Side-chain swaps in a nanobody designed against a Paracoccaceae lipocalin

The target was a lipocalin from Paracoccaceae, possibly a single domain of a larger protein. The site addressed by the nanobody comprised a helical segment together with neighbouring strands and loops. All structures and outcomes described here were predicted by computation, and none was verified by experiment.

Target sequence: MKNLILSTFLLLTACTPAPQQVPTFRNKTAPITSIALFDATKFSGSWQVVASYQQQLCALDVALVKPDRLNWAEYKCAGSIDRMEALITGPGRFSPEAGLHKAQSHWVMWVDQSYRTAVIGTPGGEFGMILNRGHDIAADRMKAAREILAWNGYDLAALVLREHD

Starting nanobody sequence: QVQLQESGGGLVQPGGSLRLSCAASGFTFSDYVMSWVRQAPGEGREWVSDIFFSGGITYYADSVKGRFTIARDNVKNTLYLLMDSLKSDDTAVYYCARNAYPGSGPRTYDYWGQGTQVTVSS

Predicted structure:
Amino acid sequence: MKNLILSTFLLLTACTPAPQQVPTFRNKTAPITSIALFDATKFSGSWQVVASYQQQLCALDVALVKPDRLNWAEYKCAGSIDRMEALITGPGRFSPEAGLHKAQSHWVMWVDQSYRTAVIGTPGGEFGMILNRGHDIAADRMKAAREILAWNGYDLAALVLREHD
Amino acid sequence: QVQLQESGGGLVQPGGSLRLSCAASGFTFSDYVMSWVRQAPGEGREWVSDIFFSGGITYYADSVKGRFTIARDNVKNTLYLLMDSLKSDDTAVYYCARNAYPGSGPRTYDYWGQGTQVTVSS
């Protein structure tokens, strides 16, 4: 008759929440890689999201501020702006420290020679996007950007073009 | 008849360089993404590098990035792999491969060369 308190604490520790499933937009058995030659100074500046798999982000501002750090500003389509640093982990590889995609590496899979159009995704395929300096992307760069997504295993049927004002 | 024939392999010391060539015939070379794939002894085939149609878009496996350069000459119908800073881990048979893309998925190969041996040993 002395142990009425101990029995109430132990039966709840076995229940962990199931891991949340994050959708993927790429075939993860396909290889993926980032661009080998990348200039973070040329990548700096404003980018419009002209196509994407996840549709919350409308624009980015990027600035190289340290050899291993970018200022990273996410302009949400709903109107909010999140400002953070992104860690540079290799050529064309970034890890934003906050924001929509903080858990995923950002890999630049391609940027054109003049840094007008870029393609960003992740090895896990949790997101992907086509960036352009303005709202109107040239047809040849859009075609190349779509080919890059497909080549890196992304499902083009799930890609959504962004309509801009 | 599609033919791919590699050359330029050999024995080289660590830190050395080699240039592989692949002569292509029997198809319109510039219409295809071309790849290098290697196979080390006792291992499966490992993708090394891709080059798109005009040569303006290239990809590299992380294991060779910064050391290898893929190139093509669409006039001579020849694919190249320039290998610098070679390591013992680069020892393999190197194959030139034609991608079946876009008819099949990326890095799905419908034709292969015979391969050329690269050996990196001191």
């Amino acid at each position: 008759m002395k142990n009425l308190i101990l029995s109430t604490f132990l039966l709840l520790t076995a229940c962990t929440p199931a891991p949340q499933q994050v959708p993927t937009f790429r075939n993860k058995t396909a290889p993926i890689t980032s661009i080998a030659l990348f200039d973070a100074t040329k990548f700096s500046g404003s980018w419009q999201v002209v196509a994407s798999y996840q549709q919350q982000l409308c624009a980015l501002d990027v600035a190289l501020v340290k050899p291993d750090r970018l200022n990273w500003a996410e302009y949400k389509c709903a109107g909010s702006i999140d400002r953070m640093e992104a860690l540079i982990t290799g050529p064309g590889r970034f890890s934003p420290e906050a924001g929509l995609h903080k858990a995923q590496s950002h890999w630049v899979m391609w940027v054109d020679q003049s840094y007008r159009t870029a393609v960003i995704g992740t090895p896990g395929g949790e997101f992907g996007m086509i960036l352009n300096r303005g709202h109107d992307i040239a047809a040849d760069r859009m075609k190349a950007a779509r080919e890059i997504l497909a080549w890196n295993g992304y499902d083009l049927a799930a890609l959504v073009l962004r309509e801009h004002d | 008849q599609v033919q791919l024939q590699e050359s330029g392999g050999g024995l080289v010391q660590p830190g050395g360089s080699l240039r592989l060539s692949c002569a292509a015939s029997g198809f319109t070379f510039s219409d295809y993404v071309m790849s290098w794939v290697r196979q080390a002894p006792g291992e499966g085939r490992e993708w090394v590098s891709d080059i798109f149609f005009s040569g303006g878009i290239t990809y590299y496996a992380d294991s060779v990035k910064g050391r290898f350069t893929i190139a093509r000459d669409n006039v001579k119908n020849t694919l190249y792999l320039l290998m610098d800073s070679l390591k013992s881990d680069d020892t393999a048979v190197y194959y030139c491969a034609r991608n079946a893309y876009p008819g099949s998925g990326p890095r799905t190969y419908d034709y292969w060369g015979q391969g050329t041996q690269v050996t990196v040993s001191s």

Residues are numbered sequentially along each chain, not by an antibody scheme. In the starting model, target W151 was surrounded by side chains from all three binding loops, CDR1, CDR2 and CDR3. CDR2 also reached target W110 and I148, while the framework met the target loop around T33. Each step made swaps in the binder and was compared with the best design so far, called the reference.

The first step combined V33I in CDR1 with P106R in CDR3. Both original residues rested against target W151. Predicted binding was weaker, and the starting design remained the reference. The variant could not be placed reliably on the target, so no contacts were available to explain the loss.

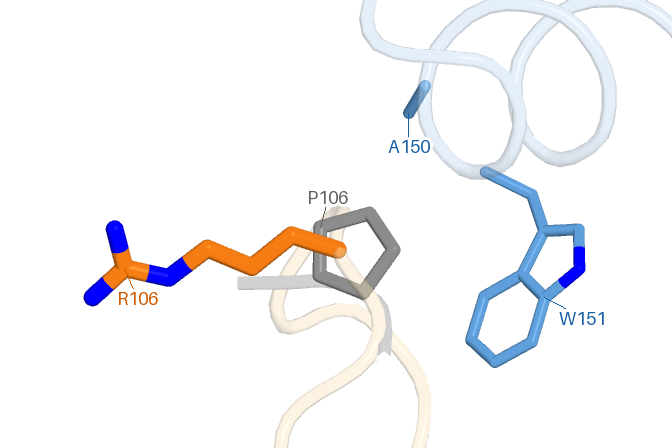
P106R near target A150 and W151, with the old side chain in gray, the new one in orange and target residues in blue. Throughout, dashed lines are the polar contacts of just the one model drawn; the text goes by what most predictions agree on, which may be fewer bonds.

The second step altered CDR2 through F53W, S54F, G55Q and I57F. F53 had grazed target E147, S54 and G55 had no lasting partners, and I57 lay against target W110 and I148. The swaps were predicted to improve binding, and the variant became the reference. W53 now met target K143, and the Q55 backbone formed a hydrogen bond with target Q113. F54 covered target W110, A144 and I148, while F57 added target I35 to the earlier contacts. Elsewhere, binder Y59 gained a hydrogen bond to target N152, although CDR3 lost some contact. The aromatic rings probably buried more of the nonpolar surface, but no single swap could be credited.

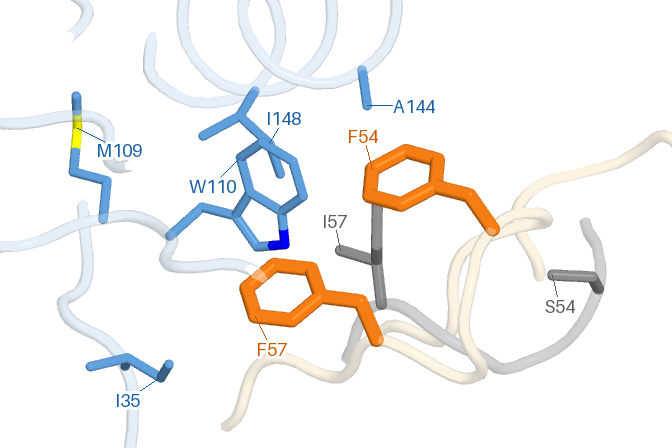
I57F and S54F among target I35, W110, A144 and I148.

Next came Y59L in CDR2 and R107Q in CDR3. Y59 had touched target T33, I148 and W151 and hydrogen-bonded to N152 and the M109 backbone, while R107 lay against target P31 and W151. The variant was far inferior by the score and had no dependable pose. Leucine lacks both the ring and the hydroxyl of tyrosine, a plausible cause, though the shorter side chain at 107 may also have contributed.

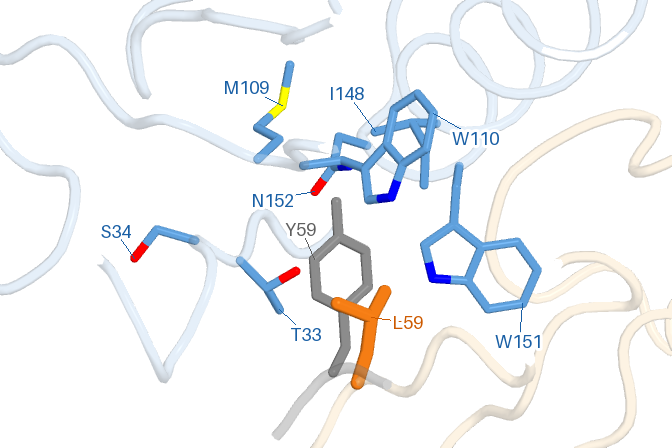
Y59L with target T33, M109, I148, W151 and N152.

In the fourth step, N99D and P106A replaced CDR3 residues that bordered target W151, with the proline also touching A150. This design was predicted to bind much more weakly, and its position on the target was uncertain. A carboxylate beside the tryptophan ring may have been costly to bury.

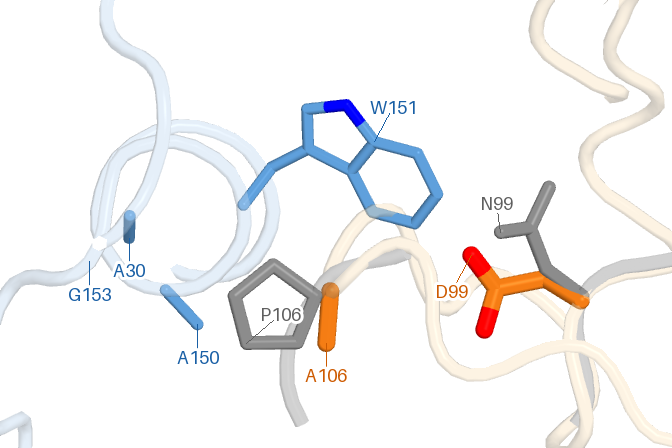
P106A and N99D, overlaid on the reference pose, near target A150 and W151.

The fifth step brought together V33L, F54G, Q55G and P106R. V33 and P106 had flanked target W151, F54 had covered the target patch around W110, and Q55 had bonded to target Q113. Predicted binding was far weaker, with no reliable pose. The glycines probably removed useful packing and loosened CDR2, though the other swaps could not be cleared of blame.

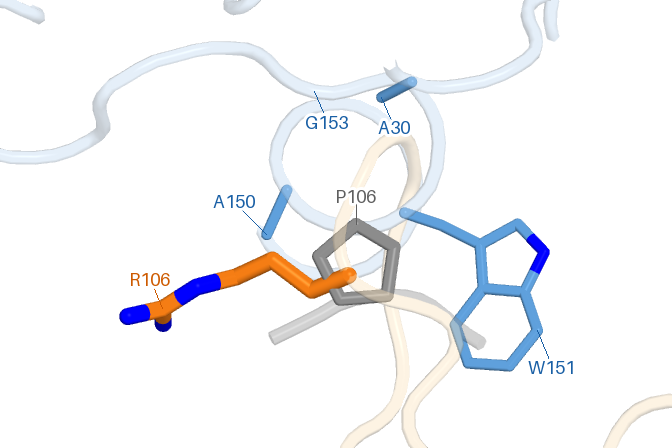
P106R, overlaid on the reference pose, near target A30, A150 and W151.

The sixth step paired N99G with P106R, again replacing the asparagine against target W151 and the proline against A150 and W151. The result was superior by the score and became the reference. G99 and R106 made only glancing contacts, but binder Y109 now lay against target W151, and binder F54 shifted from target I148 toward D140 and R141. Removing the asparagine side chain may have made room for Y109. The result also showed that P106R, present in earlier losing designs, was acceptable in this context.

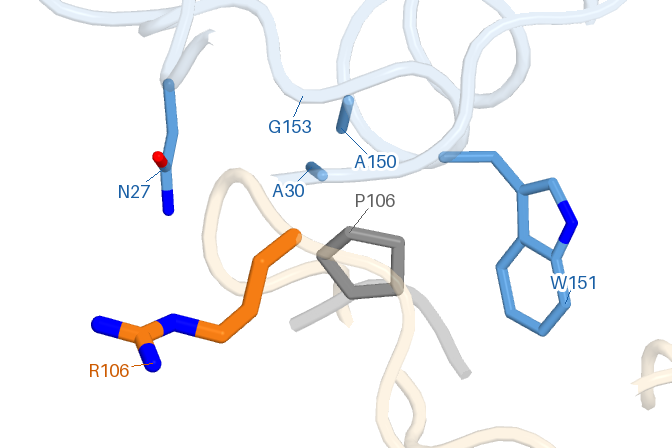
P106R with target N27, A30, A150 and W151.

V33Y, S35G, F54S and Y109L made up the seventh step. V33 and Y109 had pressed on target W151, S35 had brushed it, and F54 had touched target W110, D140, R141 and A144. Together the swaps were predicted to impair binding severely, and no trustworthy complex emerged. Crowding at position 33 and the loss of aromatic surface at 54 and 109 were both plausible causes.

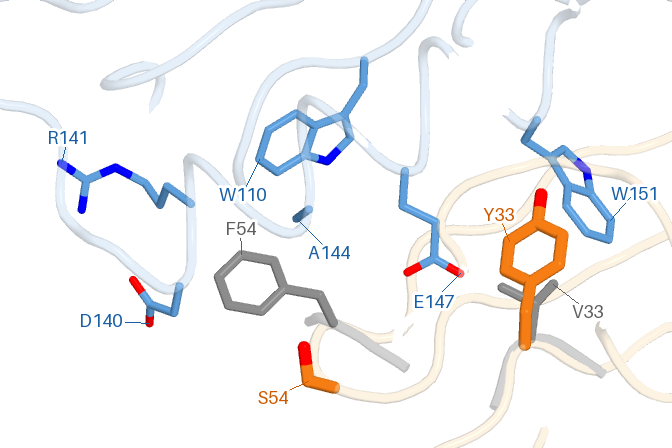
F54S and V33Y, overlaid on the reference pose, with target W110, A144 and W151.

The eighth step introduced S35N, F52Y, G99A and Y109I. All the original residues bordered target W151, S35 and G99 only lightly, and F52 also met target I148. By the score the variant was far inferior, and its pose was unresolved. Three of the swaps added bulk, suggesting that the pocket around the tryptophan had little room to spare.

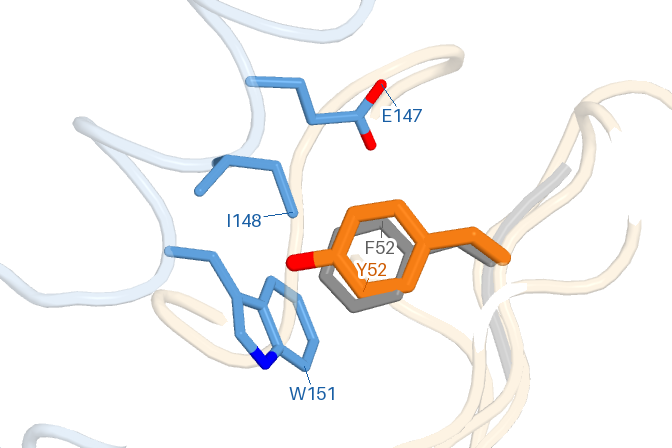
F52Y, overlaid on the reference pose, beside target E147, I148 and W151.

In the ninth step, F57D replaced the ring lying on target I35, W110 and I148, and R107T shortened the side chain against target P31 and W151. Much weaker binding was predicted, without a settled pose. Aspartate is poorly suited to such hydrophobic surroundings and was a likely cause, perhaps compounded by the short reach of threonine.

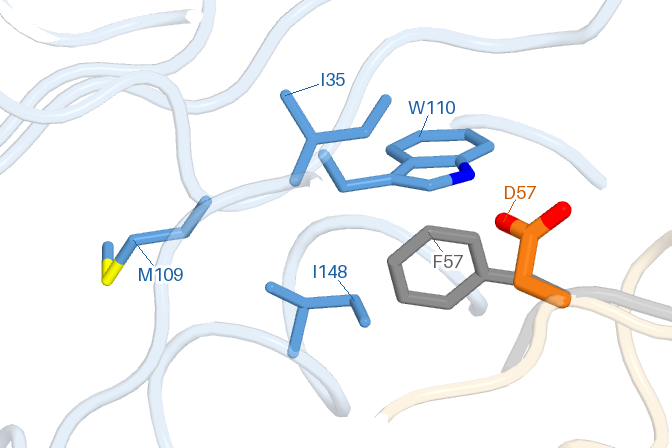
F57D, overlaid on the reference pose, among target I35, W110 and I148.

The tenth step made S104G and T108E in CDR3. S104 had no persistent contact, and T108 only skimmed target W151. Predicted binding was stronger, and this design became the reference. The backbones of binder G104 and G105 now hydrogen-bonded to target E147, which gave up a hydrogen bond with binder W53. Binder F54 returned to target I148 from D140 and R141, while E108 stayed peripheral. Glycine may have let the loop turn its backbone amides toward the carboxylate, although its effect was not separated from that of T108E.

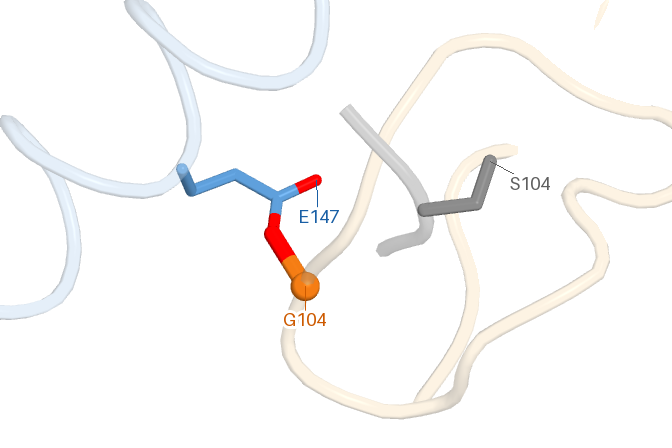
S104G beside target E147, with the earlier binder overlaid on the new pose.

D50L in CDR2 and R106F in CDR3 followed in the eleventh step. D50 had both touched and hydrogen-bonded to target W151, whereas R106 had only grazed A150 and W151. The pair was predicted to impair binding greatly. L50 still touched the tryptophan but could not form the hydrogen bond, and binder V33 and F52 lost their packing against it. F106 lay against target A30, W151 and G153. Those contacts apparently failed to compensate for removing the polar partner of the tryptophan ring.

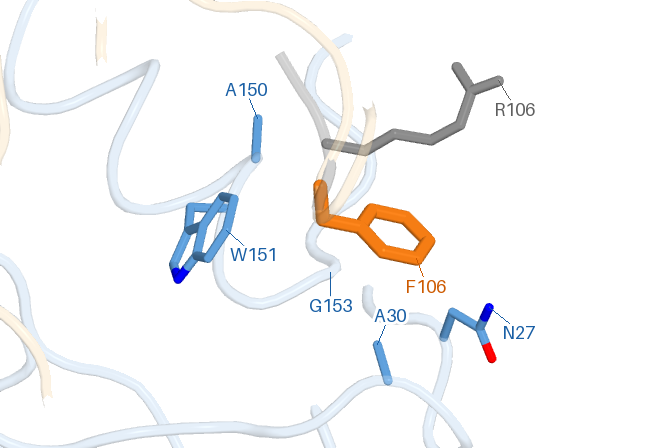
R106F with target A30, A150, W151 and G153.

The twelfth step combined S35I, at a light contact with target W151, and R107Y, at the arginine lying against target P31 and W151. The design was far inferior by the score and could not be positioned with confidence. Either the branched isoleucine or the rigid tyrosine ring may have crowded the tryptophan.

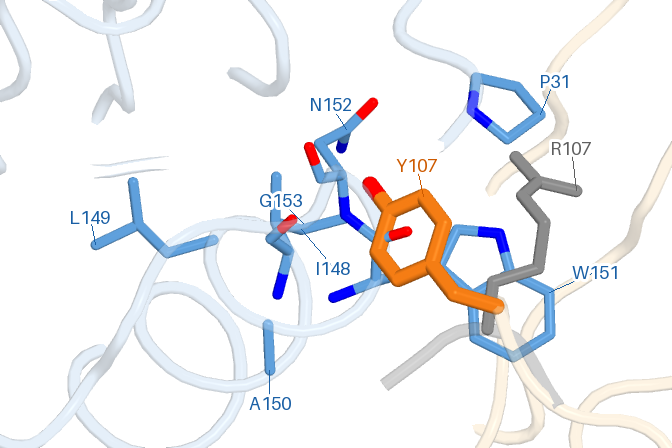
R107Y, overlaid on the reference pose, near target P31, W151 and N152.

The thirteenth step joined G103K to R106F. G103 had just reached target E147, and R106 sat loosely by target A150 and W151. Predicted binding was essentially unchanged, so the reference was kept. The K103 backbone bonded to target K143 and F106 met target A150 and G153, while binder W53 lost its contact with K143. These changes may have cancelled out. The tolerance of R106F here pointed to D50L as the likelier cause of the loss in the eleventh step.

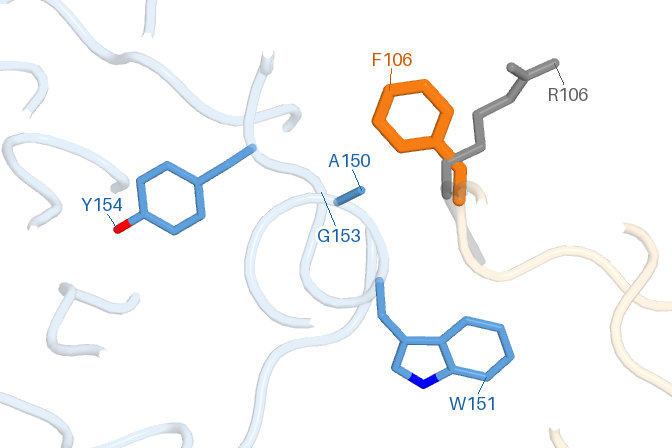
R106F beside target A150, W151, G153 and Y154.

In the fourteenth step, D50V replaced the hydrogen-bond partner of target W151, and F54V replaced the ring on target W110, A144, E147 and I148. The variant was predicted to bind far more weakly and found no clear pose. Valine presumably supplied neither the polar interaction at 50 nor the broad surface at 54.

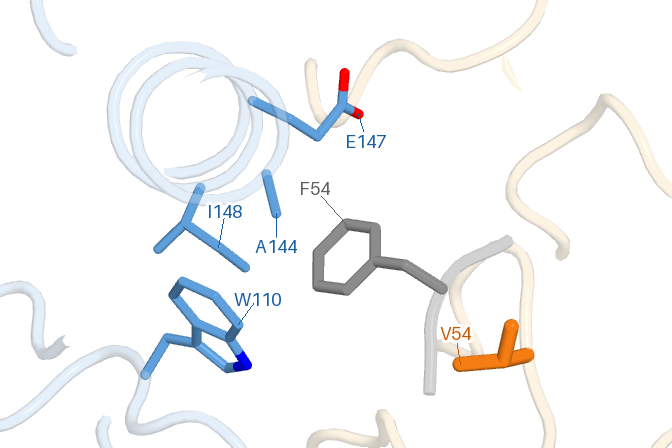
F54V, overlaid on the reference pose, with target W110, A144, E147 and I148.

The fifteenth step introduced charges through F54R, on the same target patch around W110 and I148, and G103E, at a faint contact with target E147. A large impairment of binding was predicted, and the pose was again uncertain. Arginine probably matched the largely nonpolar patch poorly, and the new glutamate may have been repelled by E147.

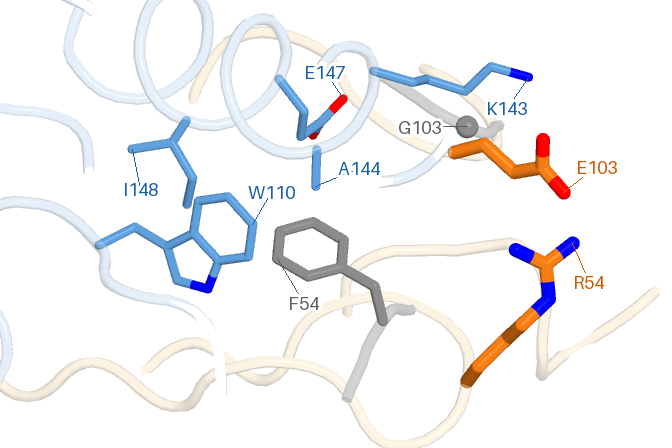
F54R and G103E, overlaid on the reference pose, near target W110, K143 and E147.

F52I and R107Y formed the sixteenth step. F52 had rested on target E147, I148 and W151, and R107 on target P31 and W151. This variant proved far inferior by the score, with no credible placement. Reshaping both neighbours of the tryptophan probably spoiled its fit, though their separate effects were unknown.

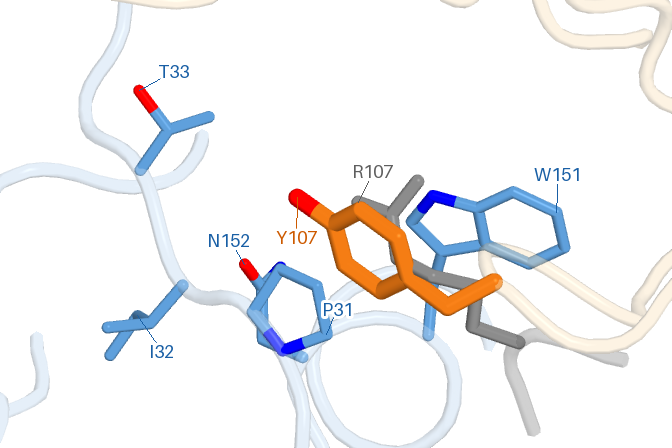
R107Y, overlaid on the reference pose, with target P31, T33 and W151.

The seventeenth step restored starting residues through F54S, Q55G, F57I and G104S. The phenylalanines had shared target W110 and I148, Q55 had touched target D112 and bonded to Q113, and G104 had bonded to target E147. Predicted binding was much weaker. S54, G55 and S104 held no stable contacts, and I57 no longer reached target I35. Binder G105 exchanged its bond to target E147 for one to the W151 backbone. Lost CDR2 packing and a looser hold on E147 offered a likely explanation.

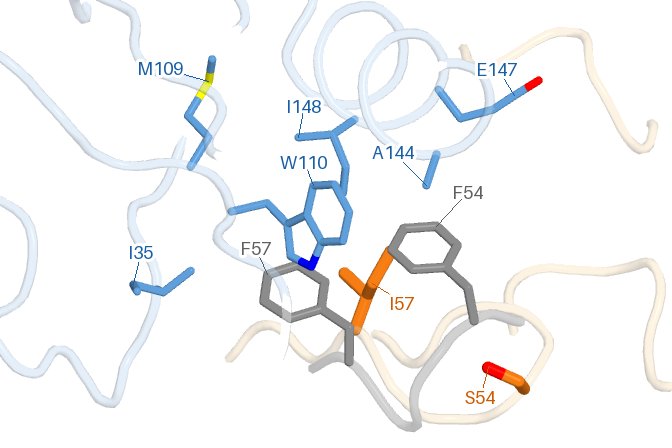
F57I and F54S among target I35, W110, A144 and I148.

The eighteenth step made only Q55G and F57I, at the contacts with target D112 and Q113 and with target I35, W110 and I148, respectively. The design was predicted to bind more weakly than the reference. G55 scarcely reached Q113, I57 lost I35, and binder W53 and F54 also shed contacts, suggesting that these CDR2 residues supported one another. The loss was smaller than in the preceding step, implying that F54, G104 or both contributed as well.

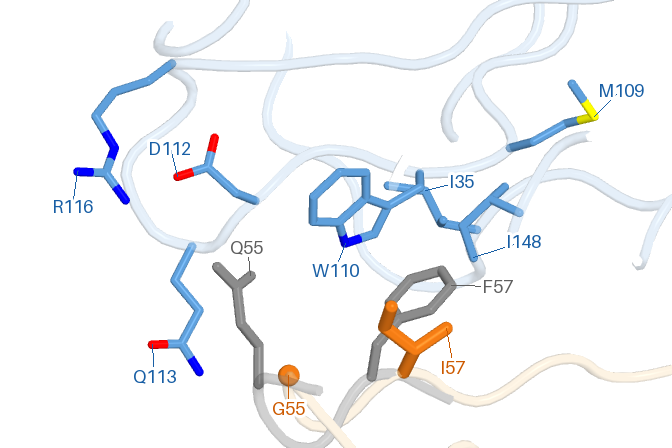
F57I and Q55G with target I35, W110, D112 and Q113.

The best design overall was that of the tenth step. It carried F53W, S54F, G55Q, I57F, N99G, S104G, P106R and T108E, was far superior to the starting nanobody by the score, and had a confidently predicted interface.

Final nanobody sequence: QVQLQESGGGLVQPGGSLRLSCAASGFTFSDYVMSWVRQAPGEGREWVSDIFWFQGFTYYADSVKGRFTIARDNVKNTLYLLMDSLKSDDTAVYYCARGAYPGGGRREYDYWGQGTQVTVSS

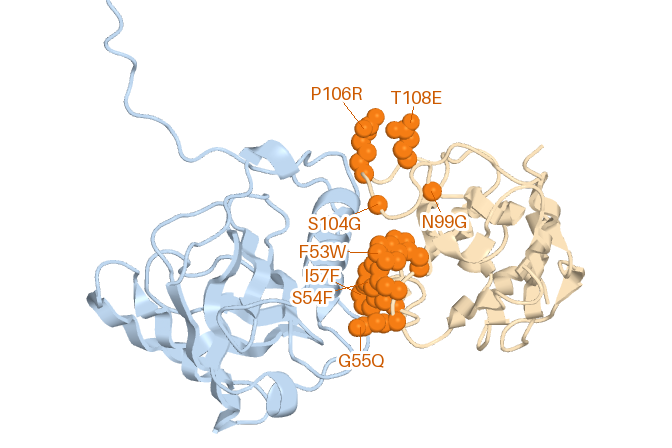
The final complex, with the target in pale blue, the binder in pale orange and side chains that differ from the start as orange spheres.

Taken together, the predictions favored a binder that enclosed target W151 closely, using a compact V33, aromatic F52, Y59 and Y109, the long side chain of R107, and D50 as a hydrogen-bond partner. They also favored aromatic rings at binder positions 54 and 57 over target I35, W110, A144 and I148, flanked by W53 against target K143 and a polar Q55 beside target Q113. Glycines at binder positions 99 and 104 appeared to provide space near the tryptophan and backbone access to target E147. Framework contacts, including the salt bridge from binder D62 to target R93, persisted but were never tested.

Binder position 106 accepted quite different side chains. Designs fared poorly when they added bulk at 33 or 35, placed a nonpolar residue at 50, put small or charged residues at 54 or 57, or replaced F52, Y59, R107 or Y109. Because the swaps always came in groups, these preferences were better supported for each region than for any single residue.